Interviewer: How does a small helical binder hold a site that mixes greasy side chains with polar strand backbone? The target is a nuclear transport factor 2 family protein.

Its sequence: MKKQVKEQQININPENAMNTLTITKTAPPQWLLDFWKEIDDKTFGKGFDCFVEDATCRLGIAEWNGREQIRENLRAFIDTGFTAHHDVTEYWDSGPLKIFRGIVTMKPDDSTKPTVKPVMTHFFYMDEADPTKVRSWVGSVGPVQF

The starting minibinder: MTEEEKWQSQLDKAQSEDEEYDKEEAIEGIKKLIKFNEEKVKKVKKNSKEWIKRAMTIFFLEHALSELNQ

A model of the two together, with the target as the first chain:
């Protein structure tokens, strides 16, 4: 029987039940898709403008500071010899926090190595001064529980 | 086939929705791959291309391990 991912709203402020902060599942916004397309197409261009200049990113032991370091280190990762495709299948928005899940198809340049499709979960914390921009990006390890 | 390649094959099967796999063998293989990459990352310059490759591999392996330990 195929496991079905259920849609739900998540209250991310448990300290104050009287607040109405909720997280709402929506279609992924175009700016998020544009960002991943920069990586998938290996263009690494203006789709990174979704980050503030001094944004941070954490992916396990990798801790990157600055939009340009994020761009260049992701380019270096892709340049190790594969092509990625990021398929954002779920997106949740609470305003200051955006959470998304999906599948990354990773196809090695070396045709003797298999394509793999790990699940991704990412947290984008938006900037207070410019809420249209990402301040902090955290990649989740393992299944995300809200 | 190296031990690394054998462990990687078990991980690939565990990440396939349609393939049978031995859960305990996959978990052990993932743990060994993590250790292997942690040793490699210690020997290379931080944020060099090789360092980034190994760091990102560890990130994906930790993710896979967490999924299997549910």
């Amino acid at each position: 029987m195929k496991k079905q991912v259920k849609e739900q709203q998540i209250n991310i402020n448990p300290e104050n039940a009287m607040n109405t902060l909720t997280i709402t599942k929506t279609a992924p916004p175009q700016w998020l898709l544009d960002f991943w397309k920069e990586i998938d197409d290996k263009t690494f261009g203006k789709g990174f403008d979704c980050f503030v200049e001094d944004a941070t990113c954490r992916l396990g032991i990798a801790e990157w500071n600055g939009r340009e370091q994020i761009r260049e280190n992701l380019r270096a990762f892709i340049d190790t010899g594969f092509t990625a495709h990021h398929d954002v299948t779920e997106y949740w928005d609470s305003g200051p926090l955006k959470i998304f899940r999906g599948i990354v198809t990773m196809k090695p340049d070396d045709s003797t190595k298999p394509t793999v499709k790990p699940v991704m979960t990412h947290f984008f914390y938006m900037d207070e001064a410019d809420p249209t921009k990402v301040r902090s990006w955290v990649g989740s390890v393992g299944p995300v529980q809200f | 086939m190296t031990e690394e390649e054998k462990w990687q094959s078990q991980l690939d099967k565990a990440q396939s929705e349609d393939e049978e796999y031995d859960k305990e063998e996959a978990i052990e293989g993932i743990k060994k791959l993590i250790k292997f990459n942690e040793e490699k990352v210690k020997k290379v310059k931080k944020n060099s291309k090789e360092w980034i490759k190994r760091a990102m591999t560890i990130f994906f392996l930790e993710h896979a391990l967490s999924e299997l330990n549910q």

Designer: It has to cover the nonpolar surface without leaving buried polar groups short of hydrogen bonds. Each variant is compared with its parent, the best design so far. Every structure, and every effect on binding, is a computational estimate rather than a measurement.

Interviewer: What is the verdict on changing binder Asn47 to Leu, Ile52 to Ser and Glu67 to Phe?

Designer: Strongly detrimental, by prediction. In the parent, Asn47 hydrogen-bonds to target Trp64, Ile52 sits against target Trp64, Asn73 and Phe77, and Glu67 grazes target Val119. The variant has no reliable pose. Losing a hydrogen bond and nonpolar bulk together may explain that.

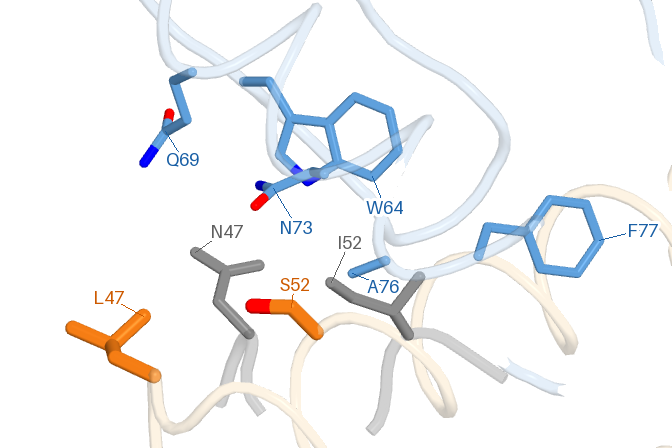
Ile52 to Ser and Asn47 to Leu are overlaid on the parent's pose, with old side chains gray, new ones orange, and target residues including Trp64 and Phe77 blue. These views use one predicted model apiece and draw its polar contacts as dashes; the text counts only contacts that most of the models share.

Interviewer: If we change Asn47 to Val, Lys49 to Arg and Glu62 to Leu, do we lose predicted affinity?

Designer: Yes, it falls sharply. Valine cannot make the binder loop's side-chain hydrogen bond to target Trp64. The parent also uses Lys49 to bond to the backbone of target Asp79, and Glu62 to touch target Val141. The variant's placement is uncertain, and no single replacement can be blamed.

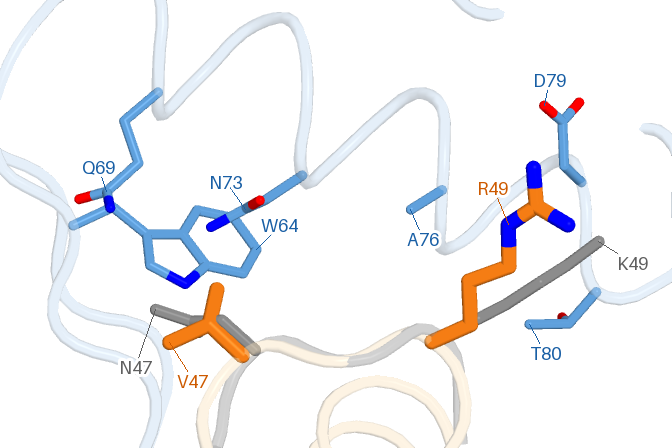
Lys49 to Arg and Asn47 to Val are overlaid on the parent's pose near target Trp64, Asp79 and Thr80.

Interviewer: Claim: Val41 to Ile, Phe59 to Trp and Glu67 to Leu improve predicted binding. Agree or disagree?

Designer: Disagree; it is expected to bind worse. In the parent, Val41 on helix 2 meets target Ile61, and Phe59 on helix 3 lies over target Leu59, Gly139 and Val141. Larger side chains might crowd those spots, but there is no dependable pose to confirm it.

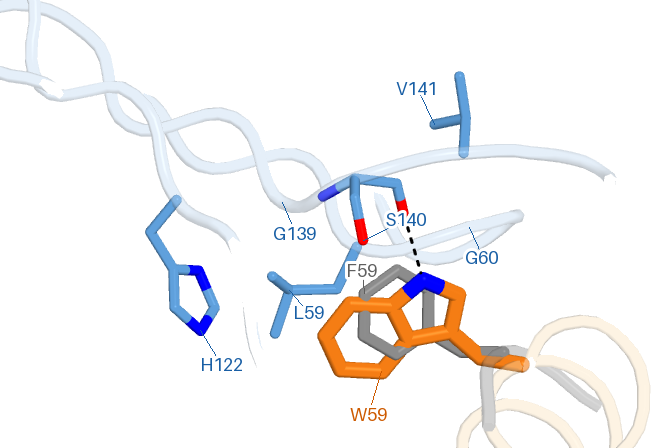
Phe59 to Trp is shown with target Leu59, His122 and Val141.

Interviewer: Briefly, how do Lys49 to Met, Phe59 to Trp and Glu62 to Ala change binding?

Designer: They severely erode predicted binding and leave the pose unresolved. Methionine lacks the amino group that bonds to target Asp79, and alanine offers target Val141 less surface. Either could matter, as could the larger ring.

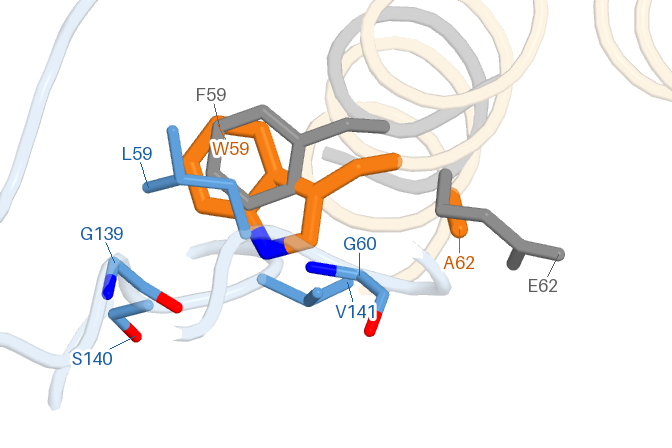
Phe59 to Trp and Glu62 to Ala are overlaid on the parent's pose beside target Leu59 and Val141.

Interviewer: Can Phe59 to Leu, His63 to Met and Ser66 to Asn be regarded as beneficial?

Designer: No, they are computed to be detrimental. The parent's His63 hydrogen-bonds to the backbone of target Val119, while its Ser66 skims target Val141 through Pro143. The new contacts are uncertain, but giving up that bond and the phenyl ring plausibly hurts.

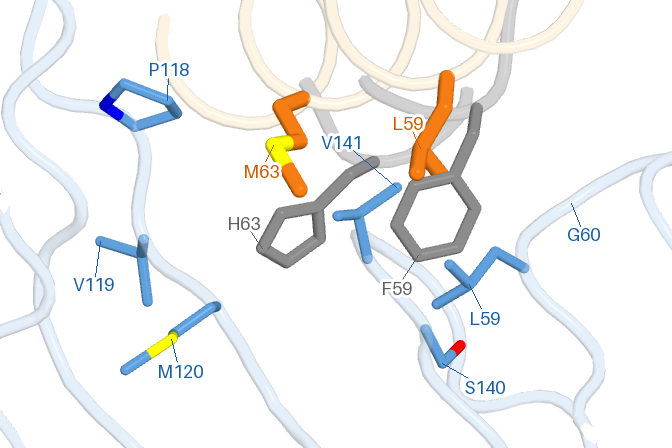
Phe59 to Leu and His63 to Met appear with target Leu59, Val119 and Val141.

Interviewer: Your verdict on Val41 to Tyr alone?

Designer: Detrimental in the prediction. A compact side chain against target Ile61 becomes a long aromatic one. It may not fit, though the variant cannot be placed well enough to tell.

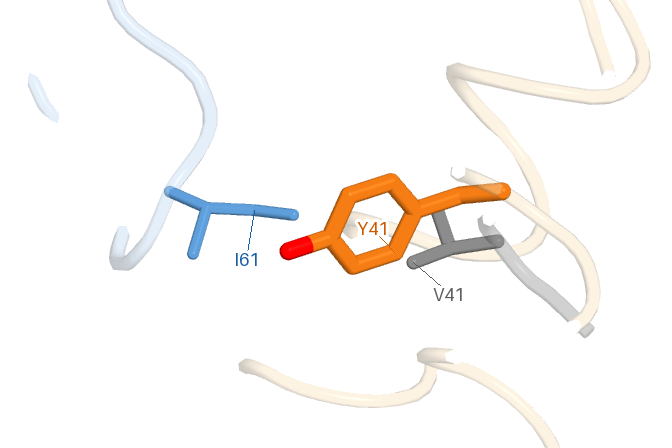
Val41 to Tyr is shown beside target Ile61.

Interviewer: With Phe60 to Val and Glu67 to Met, do we lose modelled affinity?

Designer: Yes, it falls. Binder Phe60 spans target Phe77, Met106 and Pro118, a nonpolar patch that valine is probably too short to cover. That remains an inference, with two replacements and no trustworthy pose.

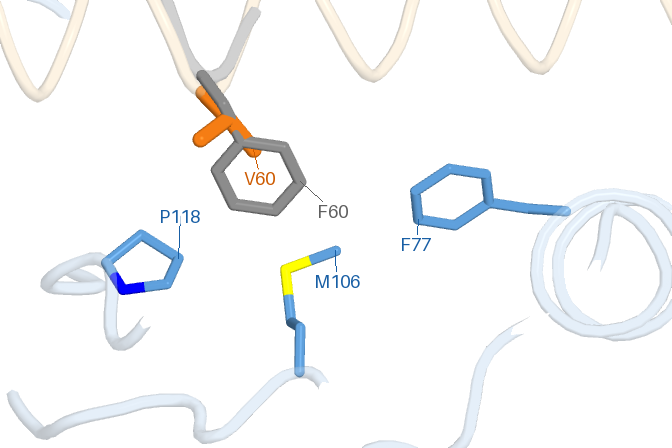
Phe60 to Val appears with target Phe77, Met106 and Pro118.

Interviewer: Claim: His63 to Leu is predicted to bind better than the parent. Agree?

Designer: I disagree; predicted binding is worse, and the pose is unsettled. Leucine is similar in size to histidine, but its side chain cannot hydrogen-bond to the backbone of target Val119. This suggests the spot needs a polar partner.

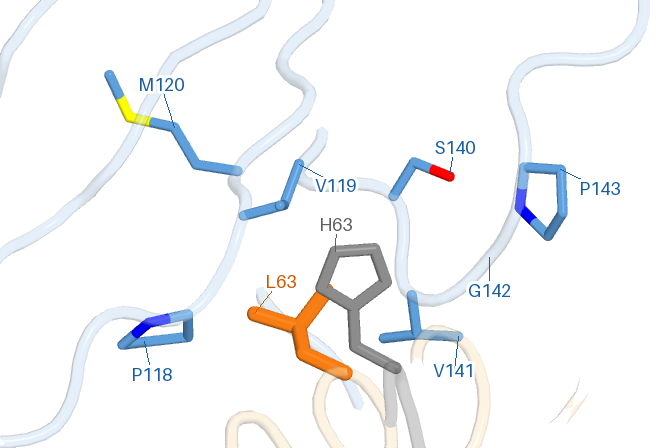
His63 to Leu is shown with target Pro118, Val119 and Ser140.

Interviewer: What do Gln15 to Tyr, Met56 to Phe and Phe59 to Leu do?

Designer: They greatly weaken computed binding. The parent's Gln15 brushes target Val116, and its flexible Met56 fits against target Leu59 and Phe77. A rigid ring may suit that space poorly, but no credible pose emerges to check.

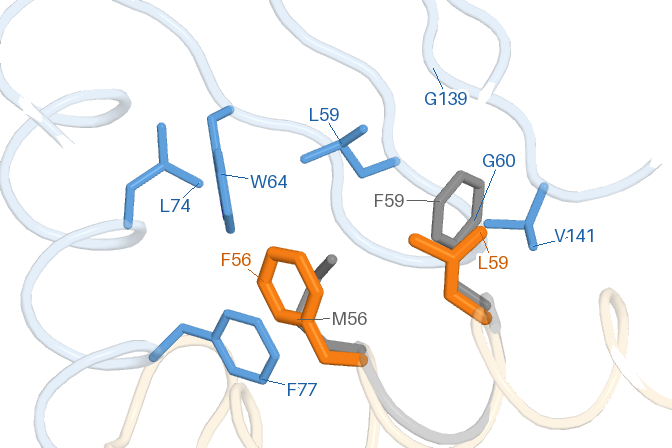
Phe59 to Leu and Met56 to Phe appear with target Leu59, Trp64 and Phe77.

Interviewer: Can Lys53 to Leu, Phe59 to Gln and Phe60 to His count as beneficial?

Designer: No, they are predicted to be highly detrimental, with no clear binding arrangement. Binder Lys53 normally rests on target Thr80. Both phenylalanines face largely nonpolar surface, where polar replacements would probably shed water for little return.

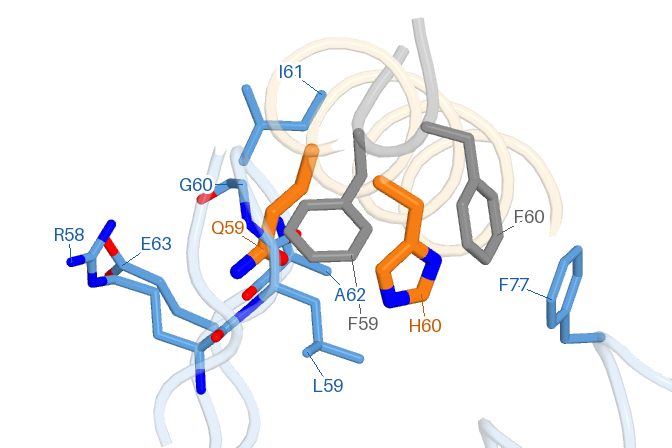
Phe59 to Gln and Phe60 to His are overlaid on the parent's pose near target Leu59, Ile61 and Phe77.

Interviewer: Verdict on Phe36 to Leu, Lys45 to Glu and Glu67 to Gln?

Designer: Beneficial by prediction, so this becomes the parent. Binder positions 36 and 45 make no lasting target contact before or after, and position 67 still only grazes target Val119. Elsewhere, binder Met56 gains contact with target Trp64, and binder His63 with target Pro118. That may help, but the contacts don't reveal which replacement is responsible.

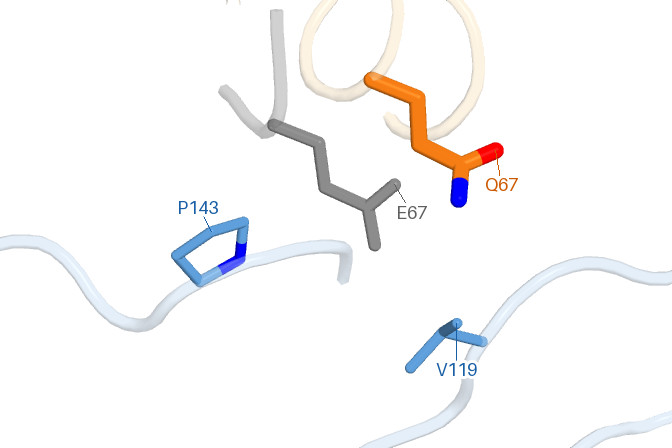
Glu67 to Gln is shown with target Val119 and Pro143.

Interviewer: If we change only Phe59 to Asp, do we lose predicted affinity?

Designer: Yes, a great deal. The parent's ring covers target Leu59, Gly139, Ser140 and Val141, whereas the variant cannot be reliably placed. A short, charged side chain probably both uncovers that surface and resists burial.

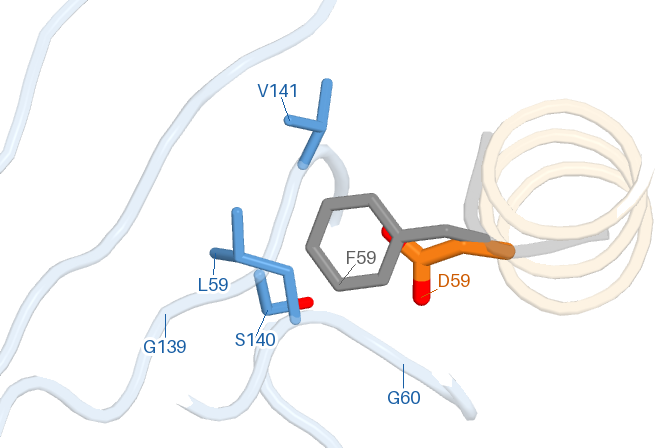
Phe59 to Asp appears with target Leu59, Gly139, Ser140 and Val141.

Interviewer: Claim: Gln15 to Phe with Lys49 to Ser beats the parent in modelled binding. Agree or disagree?

Designer: Disagree; it comes out far worse. The parent's Gln15 rests on target Val116, and its Lys49 reaches target Asp79 and Thr80. Serine is probably too short to keep lysine's backbone hydrogen bond, but the pose is doubtful and the new ring may contribute.

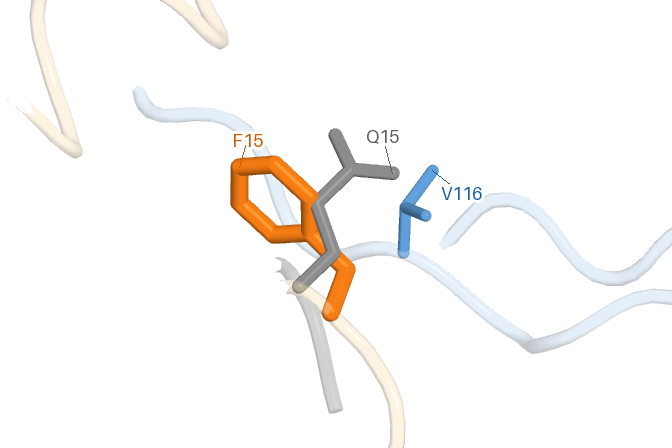
Gln15 to Phe is shown beside target Val116.

Interviewer: How does Gln70 to Leu change binding?

Designer: It erodes predicted binding. The binder's terminal glutamine lightly touches target Pro143, while leucine finds no steady partner. Binder His63 also loses its contact with target Pro118, so the cost may be partly indirect.

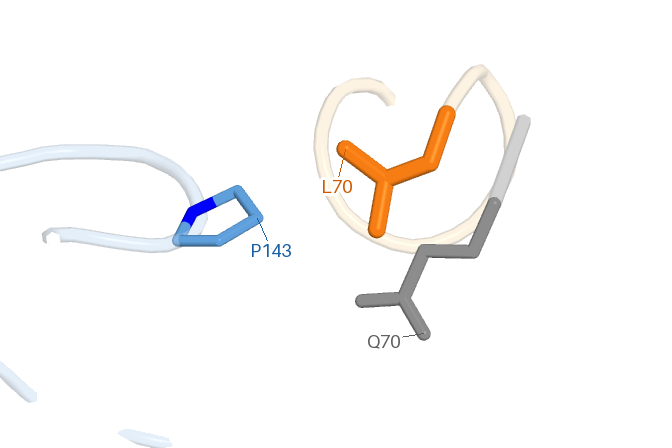
Gln70 to Leu is shown with target Pro143.

Interviewer: Can Asp12 to Leu, Phe59 to Trp and Gln67 to Lys be regarded as beneficial?

Designer: No, the computed effect is detrimental. Binder position 12 keeps touching target Pro114. Tryptophan adds target Gly60 and His122 but drops Ser140, and lysine loses the light contact with target Val119. Reaching new residues does not guarantee a better design.

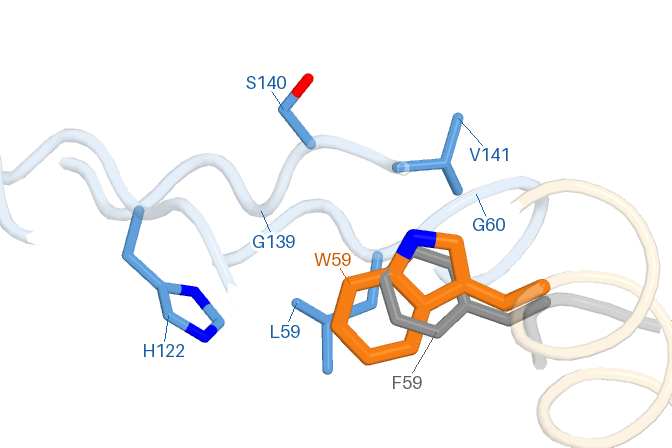
Phe59 to Trp appears with target Leu59, Gly60, His122 and Val141.

Interviewer: What is the verdict on Val41 to His with His63 to Asn?

Designer: Detrimental, as modelled. Binder position 41 still meets target Ile61. Asparagine keeps the hydrogen bond to target Gly142's backbone, but loses the one to Val119, along with packing against target Pro118, Val119 and Val141. Polarity without enough reach may be insufficient.

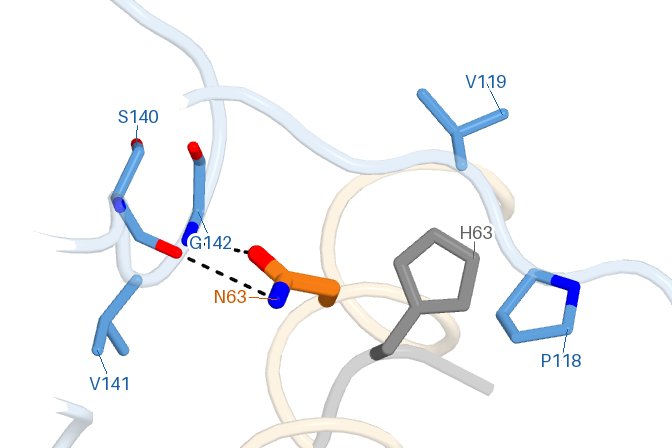
His63 to Asn is shown with target Val119, Val141 and Gly142.

Interviewer: If we change Glu19 to Val, do we lose predicted affinity?

Designer: No, we gain it, and this variant becomes the parent. Neither residue in this binder loop makes steady contact with the target, so the contacts don't explain the gain.

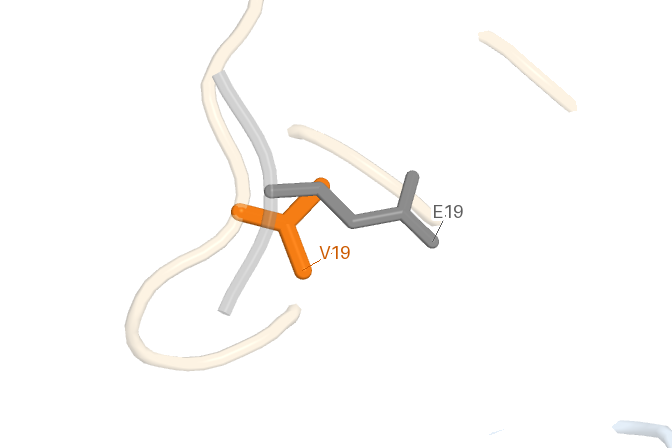
Glu19 to Val is shown with no target residue close enough to draw.

Interviewer: Claim: Leu61 to Gly with His63 to Gln improves predicted binding. Agree or disagree?

Designer: Agree, it is expected to bind far better, and both replacements are kept. Glutamine retains the hydrogen bond to target Val119's backbone and adds one to Ser140's, plausibly because its amide reaches farther than asparagine's. Binder Asp12 gains contact with target Val116, binder Gln15 forms a backbone-to-backbone hydrogen bond with target Lys117, and binder Glu17 meets that lysine too. Binder Phe59 loses contact with target Gly60. Binder position 61 has no steady target contact either way, but glycine could let the helices settle differently, so neither replacement gets sole credit.

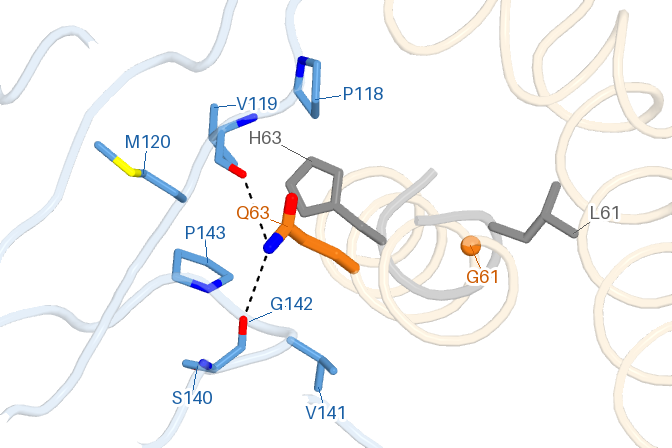
His63 to Gln and Leu61 to Gly appear with target Val119, Ser140 and Val141.

Interviewer: Which design is best overall?

Designer: That one, which has a confidently modelled interface and is predicted to bind far better than the start. It carries Glu19 to Val, Phe36 to Leu, Lys45 to Glu, Leu61 to Gly, His63 to Gln and Glu67 to Gln.

Its sequence: MTEEEKWQSQLDKAQSEDVEYDKEEAIEGIKKLIKLNEEKVKKVEKNSKEWIKRAMTIFFGEQALSQLNQ

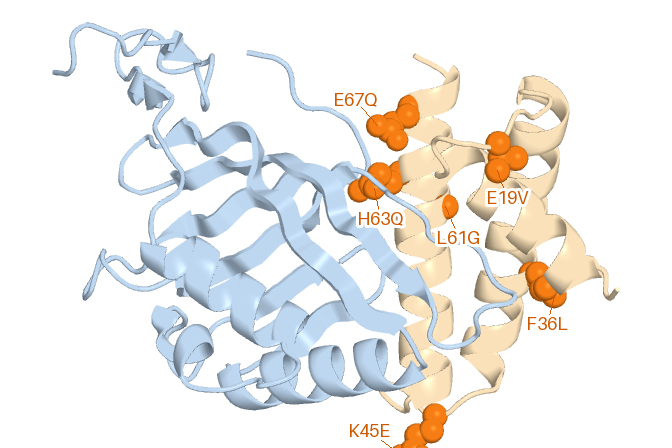
The final complex shows the target in pale blue, the binder in pale orange, and side chains that differ from the start as orange spheres.

Interviewer: So what does this target want from a binder?

Designer: The predictions favor a nonpolar face on helix 3. Binder Ile52, Met56, Phe59 and Phe60 cover target Leu59, Trp64, Phe77, Met106 and Val141, while compact binder Val41 joins Trp51 and Ala55 around target Ile61.

Around that face, they favor polar side chains with suitable reach: binder Gln63 for the backbone of target Val119 and Ser140, binder Asn47 for target Trp64, binder Lys49 beside target Asp79, and binder Glu17 in a salt bridge with target Lys117.

Single replacements argue against aspartate at binder position 59, tyrosine at 41, and leucine at 63 or 70. Combined ones suggest, less firmly, keeping both interface phenylalanines and not shortening Ile52 or Lys49. Positions away from the interface deserve attention too, since every predicted improvement includes a replacement at one.